User: A loop proline of my target, a cupin from Pseudomonadota, sits ringed by side chains from an 82-residue minibinder. How do the two proteins meet?

Target sequence: MPQNIFHQSSPPATGERFEPLHTQPGLLIERIISSPRIAHTEYIQPQDEWVLLLQGEAALDVAGKTVTLQSGDYLFIPAQTPHTVLEVSDGAIWLAVHIGGGV

Starting binder: SFFDGLGLSPEQRRFIEQTVIQQSGILRRIRDFLRENGVSDSREIREYIAPFLDNFRILLEQLGFSGDQADRIVEEILRRAN

Computed backbone of the complex, before any changes:
Amino acid sequence: MPQNIFHQSSPPATGERFEPLHTQPGLLIERIISSPRIAHTEYIQPQDEWVLLLQGEAALDVAGKTVTLQSGDYLFIPAQTPHTVLEVSDGAIWLAVHIGGGV
Amino acid sequence: SFFDGLGLSPEQRRFIEQTVIQQSGILRRIRDFLRENGVSDSREIREYIAPFLDNFRILLEQLGFSGDQADRIVEEILRRAN
């Protein structure tokens, strides 16, 4: 039975909510719903990450470059690439794919 | 604390603290999702997470952590994910 990524998508009061949609060995697909009140943590992670902004607007710092995103924009963040969410709109909806092993 | 015994620089410590939190969260979300979908066997769950940990060991090695340091960091991630 299909599910809809836009349903039951109210943002948290602060931070972001991470909701797994699918996993298999070395793979996690999750929905992320953002508030604008985020910690701005810089991540350097061992996973490749493919991320799509489905709803909203955001600005990221990716390896020292500011990248702005509108709804429908996606990008690939290779493993070990420093990145920070600089700004994100209230109720932004993301689809993230974390790839932790060789595919 | 766990981090005090690792001999980390202030930059290494902040990176590891943030990374341990992030990776533990990812693994916990995988475990919880698997259990909600009828997969609760710890050996089977380990198959889903092992590739994430393998890549994390590679990252730590590339950042200059010793094998002993990497083992202890990975064990801490697993402990927090439980």

Expert: That proline is target P46, and binder Q23, N55, F56 and L59 surround it. The binder's second helix lies across target strand residues including P20, L28 and E30, while its third follows the target loops around G26, P46 and Q80. All structures and effects described here are computed predictions, with no experiment to confirm them.

User: What does T19Y+F52Y do to the binder?

Expert: Computed binding goes down sharply. Binder T19 in helix 2 only grazes target I44, but F52 in helix 3 nestles among target G26, L27, Q47, H98 and G100. The mutant has no reliable bound model. An added hydroxyl may fit poorly at 52, though the bulk at 19 could also matter.

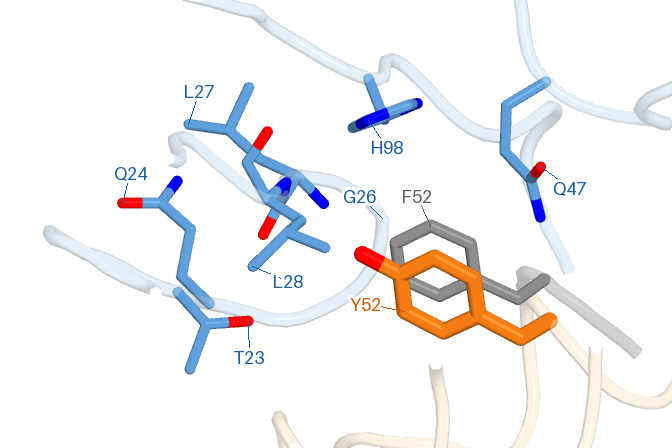
F52Y is shown near target G26, L27, Q47 and H98, with the old side chain gray, the new one orange and target residues blue. Throughout, dashed lines are the polar contacts of just the one model drawn; a bond that most other predictions lack is treated as absent in the text.

User: And R29S+Q62S?

Expert: It is predicted to diminish binding greatly. Binder R29 in helix 2 rests on target F18 and P20 and forms a salt bridge with E30, while binder Q62 in helix 3 hydrogen-bonds to target Q80. Serine is probably too short for either role, although the mutant cannot be placed with confidence.

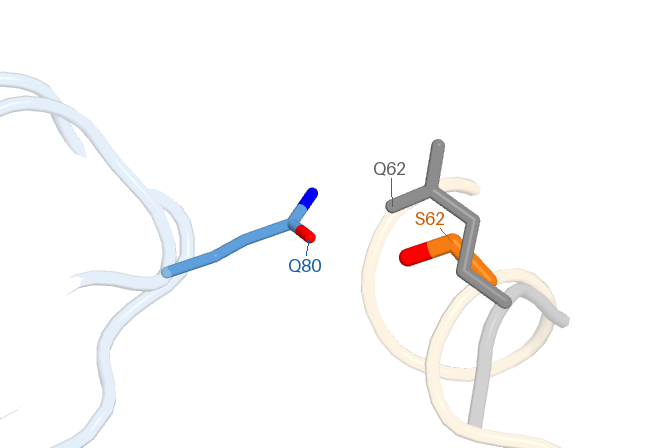
Q62S is overlaid on the earlier design's pose beside target Q80.

User: What about R29P+L59F?

Expert: This is predicted to be strongly deleterious, and no dependable complex emerges. Proline removes the charge that pairs with target E30 and may distort helix 2. In helix 3, phenylalanine could crowd target P46 and Q80, where the leucine fits.

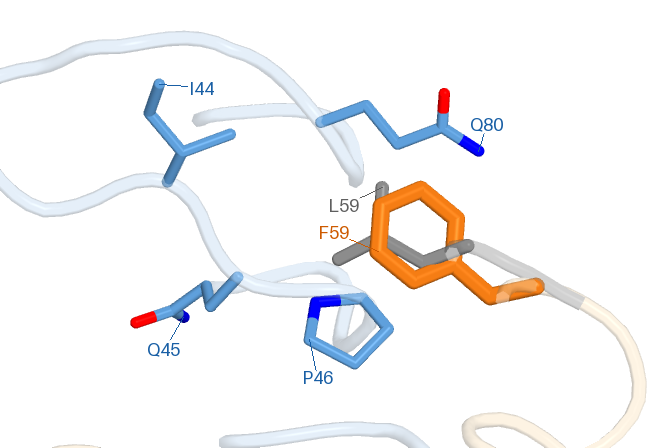
L59F appears with target I44, Q45, P46 and Q80.

User: How does I26F+F33Y fare?

Expert: Computed binding goes up, making this the best design so far. In helix 2, I26 hardly reaches target L28 and Q47, whereas F26 lies against both and against H98. Binder Y33 keeps the old ring's contacts with target P20 through T23 and adds a hydrogen bond to the L21 backbone. Binder Q22 loses its hydrogen bond to target Q45. Fuller packing and the new bond plausibly outweigh that loss, but neither mutation can take sole credit. Both carry forward.

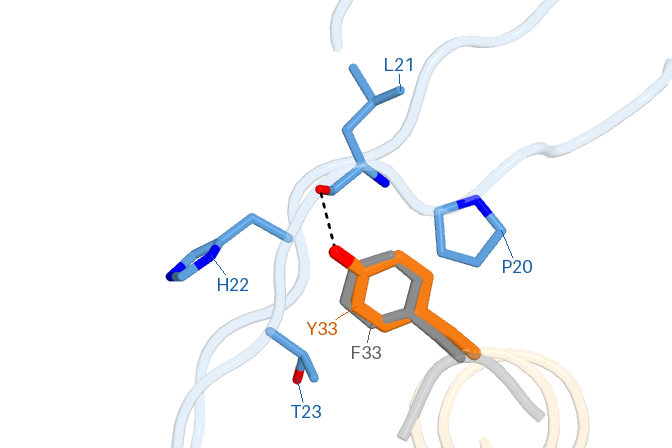
F33Y is drawn against target P20, L21, H22 and T23.

User: What happens on adding Y48V+F56N?

Expert: The pair is predicted to boost binding, and both helix 3 mutations join the best design so far. Like the tyrosine, V48 touches target T23, Q24 and P25, and its backbone hydrogen-bonds to that of target G26. Binder N56 meets target P46 as the phenylalanine does. These unchanged contacts do not explain the gain.

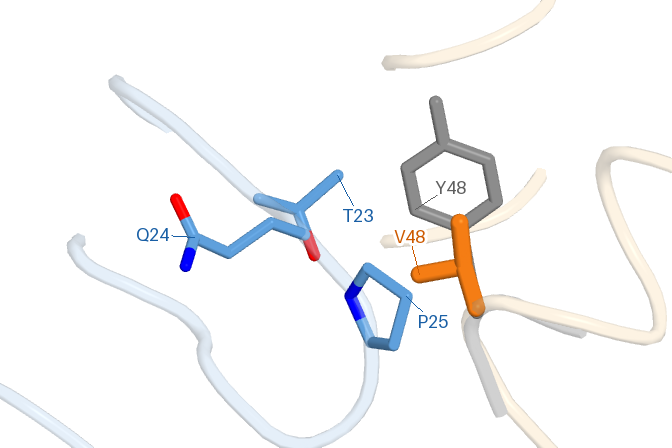
Y48V is shown beside target T23, Q24 and P25.

User: And P51A+F52V?

Expert: Computed binding goes down steeply, leaving the binder's placement uncertain. Binder P51 leans on target G26, and F52 spans target G26, L27, Q47 and G100. Valine probably cannot fill the ring's space, and losing the proline may alter the local shape of helix 3.

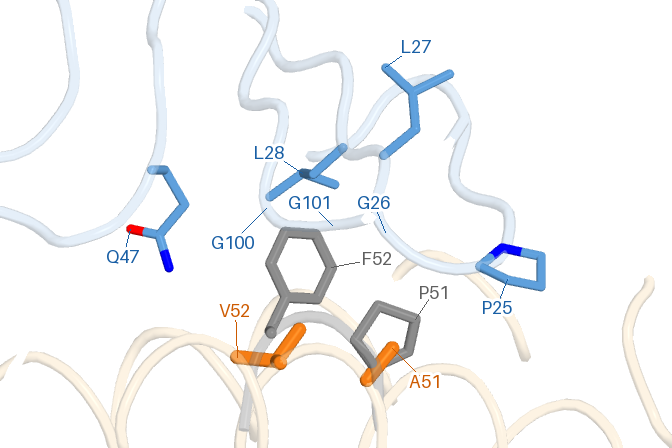
P51A+F52V is superimposed on the earlier design's pose near target G26, L27, Q47 and G100.

User: What does Q22R+N55Y do?

Expert: It is predicted to be highly deleterious. In helix 2, R22 stays against target Y43 but loses the hydrogen bond that glutamine now makes to the target E42 backbone. In helix 3, Y55 retains target P46 and G100 and adds Q47. The lost bond or the larger side chains may cost more than that extra contact provides.

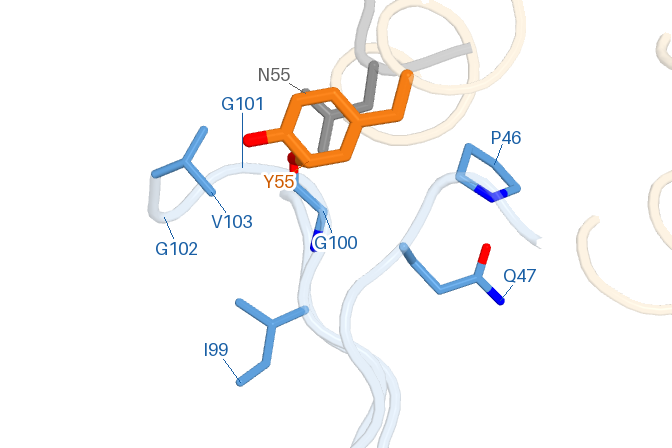
N55Y appears among target P46, Q47 and G100.

User: How about Y33L+F52D?

Expert: Predicted binding falls a long way, with no trustworthy pose. Leucine lacks the hydroxyl that binder Y33 offers the target L21 backbone. Aspartate puts a charge where the F52 ring lies against target G26 and L27, and burying it would probably be costly.

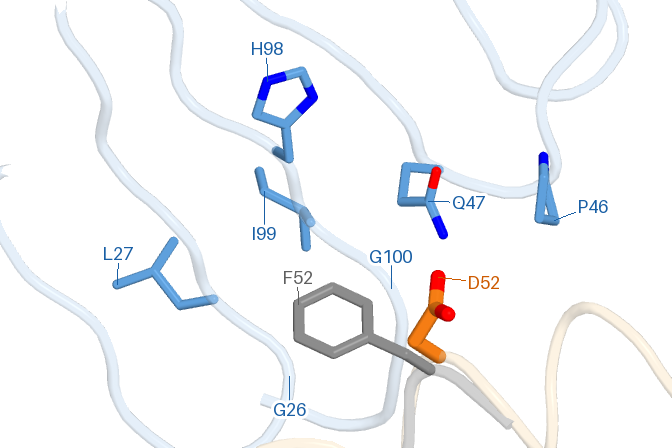
F52D is laid over the earlier design's pose near target G26, L27, Q47 and G100.

User: And V48S+F52M?

Expert: This mutant is predicted to diminish binding severely. Binder S48 only brushes target Q24 through G26 and loses the backbone hydrogen bond, while M52 keeps only target G26. Elsewhere, binder Q22 switches its bond from target E42 to Q45, and binder N55 leaves target G100. Binder Q18 and L59 pick up target T41 and Q45, respectively, suggesting that the binder shifts as helix 3 loosens.

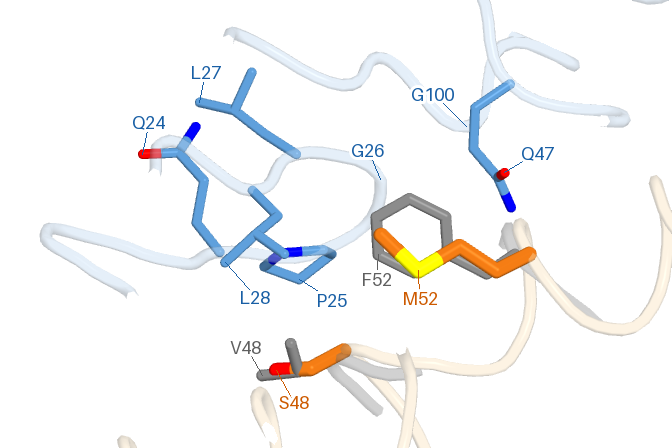
V48S+F52M is drawn with target Q24, P25, G26, L27 and Q47.

User: What comes of F26K+V48N?

Expert: Computed binding goes down heavily, and the model finds no convincing arrangement. Lysine replaces the ring against target L28, Q47 and H98 with a flexible, charged chain. Asparagine brings a polar group to where valine meets target T23 through P25. Either could spoil the packing.

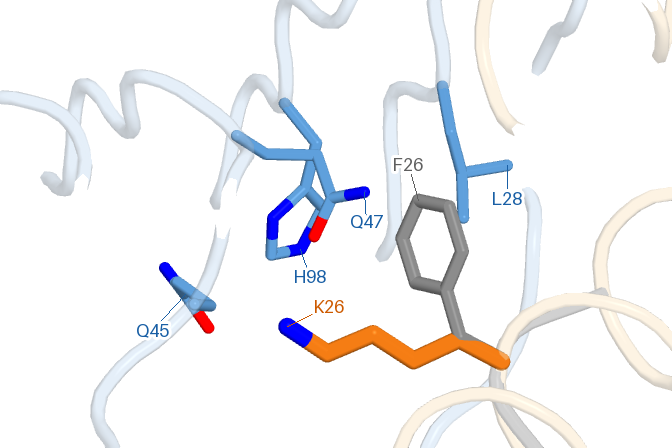
F26K is overlaid on the earlier design's pose beside target L28, Q47 and H98.

User: What about Q22I+F26Q?

Expert: It is predicted to be very deleterious, with the bound geometry unresolved. Isoleucine's side chain cannot hydrogen-bond to the target E42 backbone, and glutamine at binder position 26 probably covers target L28 and H98 less well than a flat ring.

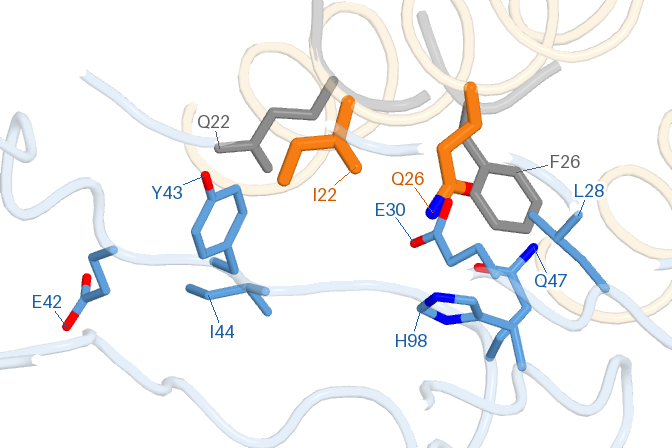
Q22I+F26Q is shown with target L28, E42, Y43, Q47 and H98.

User: And Q22M+Q23R?

Expert: Computed binding drops sharply, and no pose is reliable. Methionine gives up the amide that bonds to target E42. Binder Q23, also in helix 2, sits on target P46 and hydrogen-bonds to Q47, a geometry that the longer, charged arginine may not reproduce.

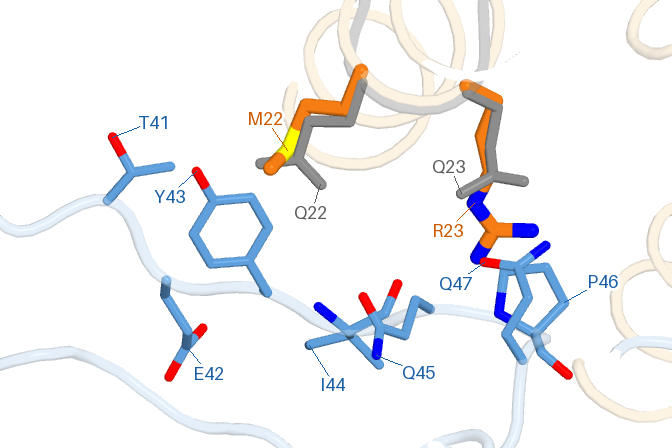
Q22M+Q23R is superimposed on the earlier design's pose along target E42, Y43, P46 and Q47.

User: How does R29I+V48I fare?

Expert: It is predicted to diminish binding greatly. Binder I29 keeps target P20 but loses F18 and the E30 salt bridge, while binder I48 keeps its backbone bond but loses target T23. Binder F15 also leaves target I44, and binder Q22 loses its bond to target E42. The missing salt bridge is a plausible cause, consistent with the serine and proline mutants, though none changes R29 alone.

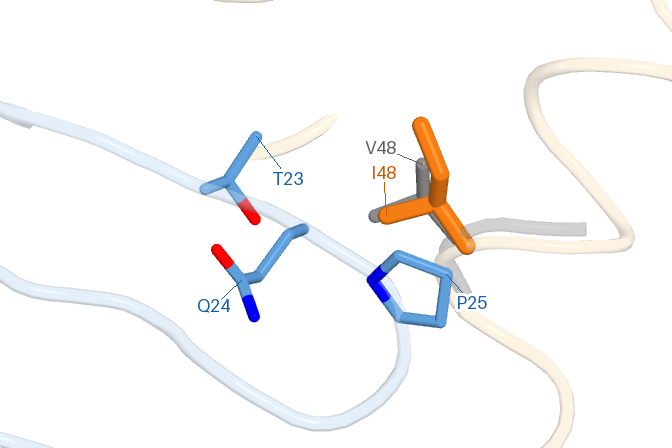
V48I appears next to target T23, Q24 and P25.

User: What does Y33E+L59Q do?

Expert: It is predicted to be about neutral and is not carried forward. Binder E33 retains only target P20, giving up the L21 backbone bond, and binder V48 loses target T23. Binder Q59 keeps target P46 and Q80 and adds a hydrogen bond to Q80. That bond may offset the losses, or the ring at 33 may matter less than its contacts suggest.

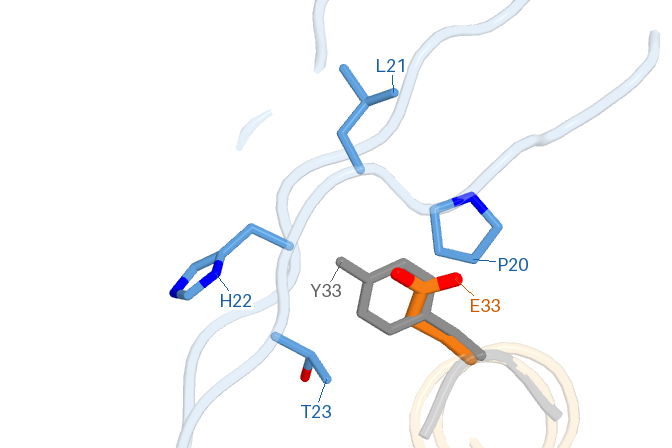
Y33E is drawn beside target P20, L21, H22 and T23.

User: And I30L+F52W?

Expert: Computed binding goes far down. Binder W52 keeps the phenylalanine's partners and adds target H98, I99 and G101. However, L30 in helix 2 loses target L28, keeping only T23, and binder L34 and V48 both lose target T23. Binder Q22 trades its bond to target E42 for one to Q45. The larger ring may displace its neighbours, though the leucine could contribute too.

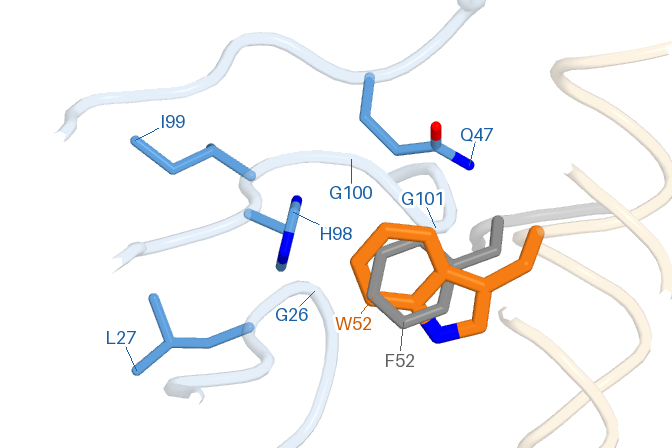
F52W is shown with target G26, L27, Q47 and H98 through G101.

User: What about V48Y+L63R?

Expert: This is predicted to be beneficial and becomes the best design so far. The restored Y48 has the same partners as valine, target T23 through P25, and the same backbone bond to G26. In helix 3, L63 skims target Q80, and R63 only skims target I44 and Q80. The contacts offer no clear reason for the improvement.

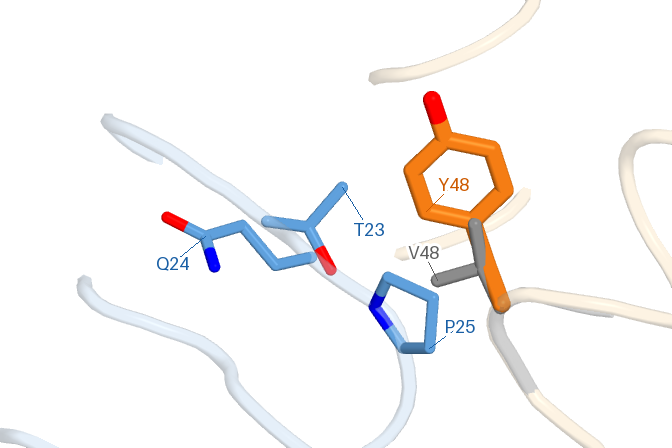
V48Y appears against target T23, Q24 and P25.

User: How does Y33F+L59A compare with that?

Expert: Computed binding is essentially unchanged, so neither mutation is kept. Binder F33 still covers target P20 through T23 without the L21 bond, and binder A59 keeps target Q80 but loses P46. Binder N55 gains a hydrogen bond to the target G101 backbone, while binder P51 leaves target P25. The hydroxyl and the leucine seem dispensable in this combination.

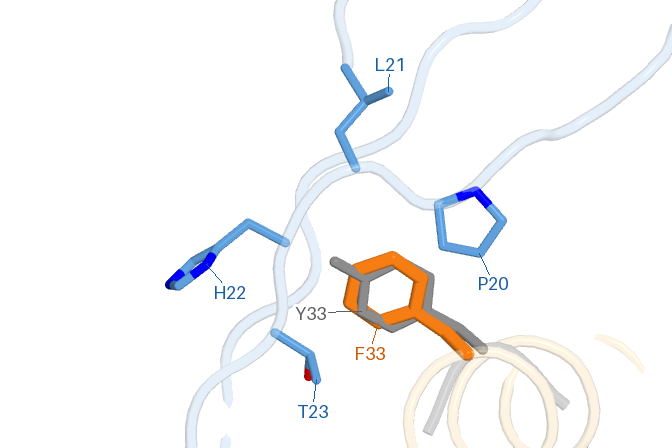
Y33F is drawn with target P20, L21, H22 and T23.

User: And F26N+N55L?

Expert: The pair is predicted to be strongly deleterious, with no credible bound model. Asparagine is probably too small and polar to replace the ring against target L28, Q47 and H98. Binder N55 touches target G100 and hydrogen-bonds to the P46 backbone, a bond that leucine's side chain cannot make.

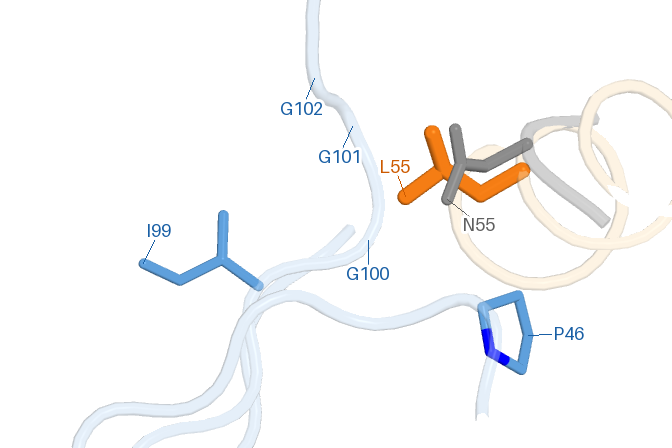
N55L is laid over the earlier design's pose near target P46, G100 and G101.

User: Which design is best overall?

Expert: It is the starting binder with I26F+F33Y+F56N+L63R, with position 48 back at tyrosine. Its predicted binding is far better than the start's, and its interface is modelled with confidence.

Final binder: SFFDGLGLSPEQRRFIEQTVIQQSGFLRRIRDYLRENGVSDSREIREYIAPFLDNNRILLEQRGFSGDQADRIVEEILRRAN

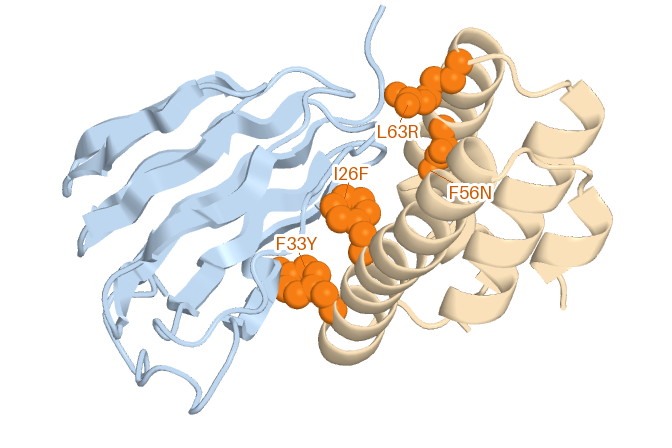
The whole final complex shows the target in pale blue and the binder in pale orange, with side chains that differ from the start as orange spheres.

User: What does this target want from a binder?

Expert: Because the mutations come in pairs, single-position preferences are inferences. The predictions favor phenylalanine at binder positions 26 and 52, covering the target surface around G26, L27, L28, Q47 and H98. Every mutant with a polar or charged residue at 26, or any replacement at 52, even another aromatic, fares much worse.

Around those rings, they favor well-placed polar groups: binder R29 for target E30, glutamines at 22 and 23 for the target E42 backbone and Q47, and binder N55 for the target P46 backbone. At binder position 48, tyrosine or valine supports packing on target T23 through P25 and the backbone bond to G26, whereas the mutants with serine, asparagine or isoleucine there do poorly.

Binder positions 33 and 59 look more tolerant, and 56 does not need a ring. The predictions argue against removing the salt bridge, giving up the amides at 22, 23 and 55, or adding bulk at 52 or 55 merely to touch more of the target.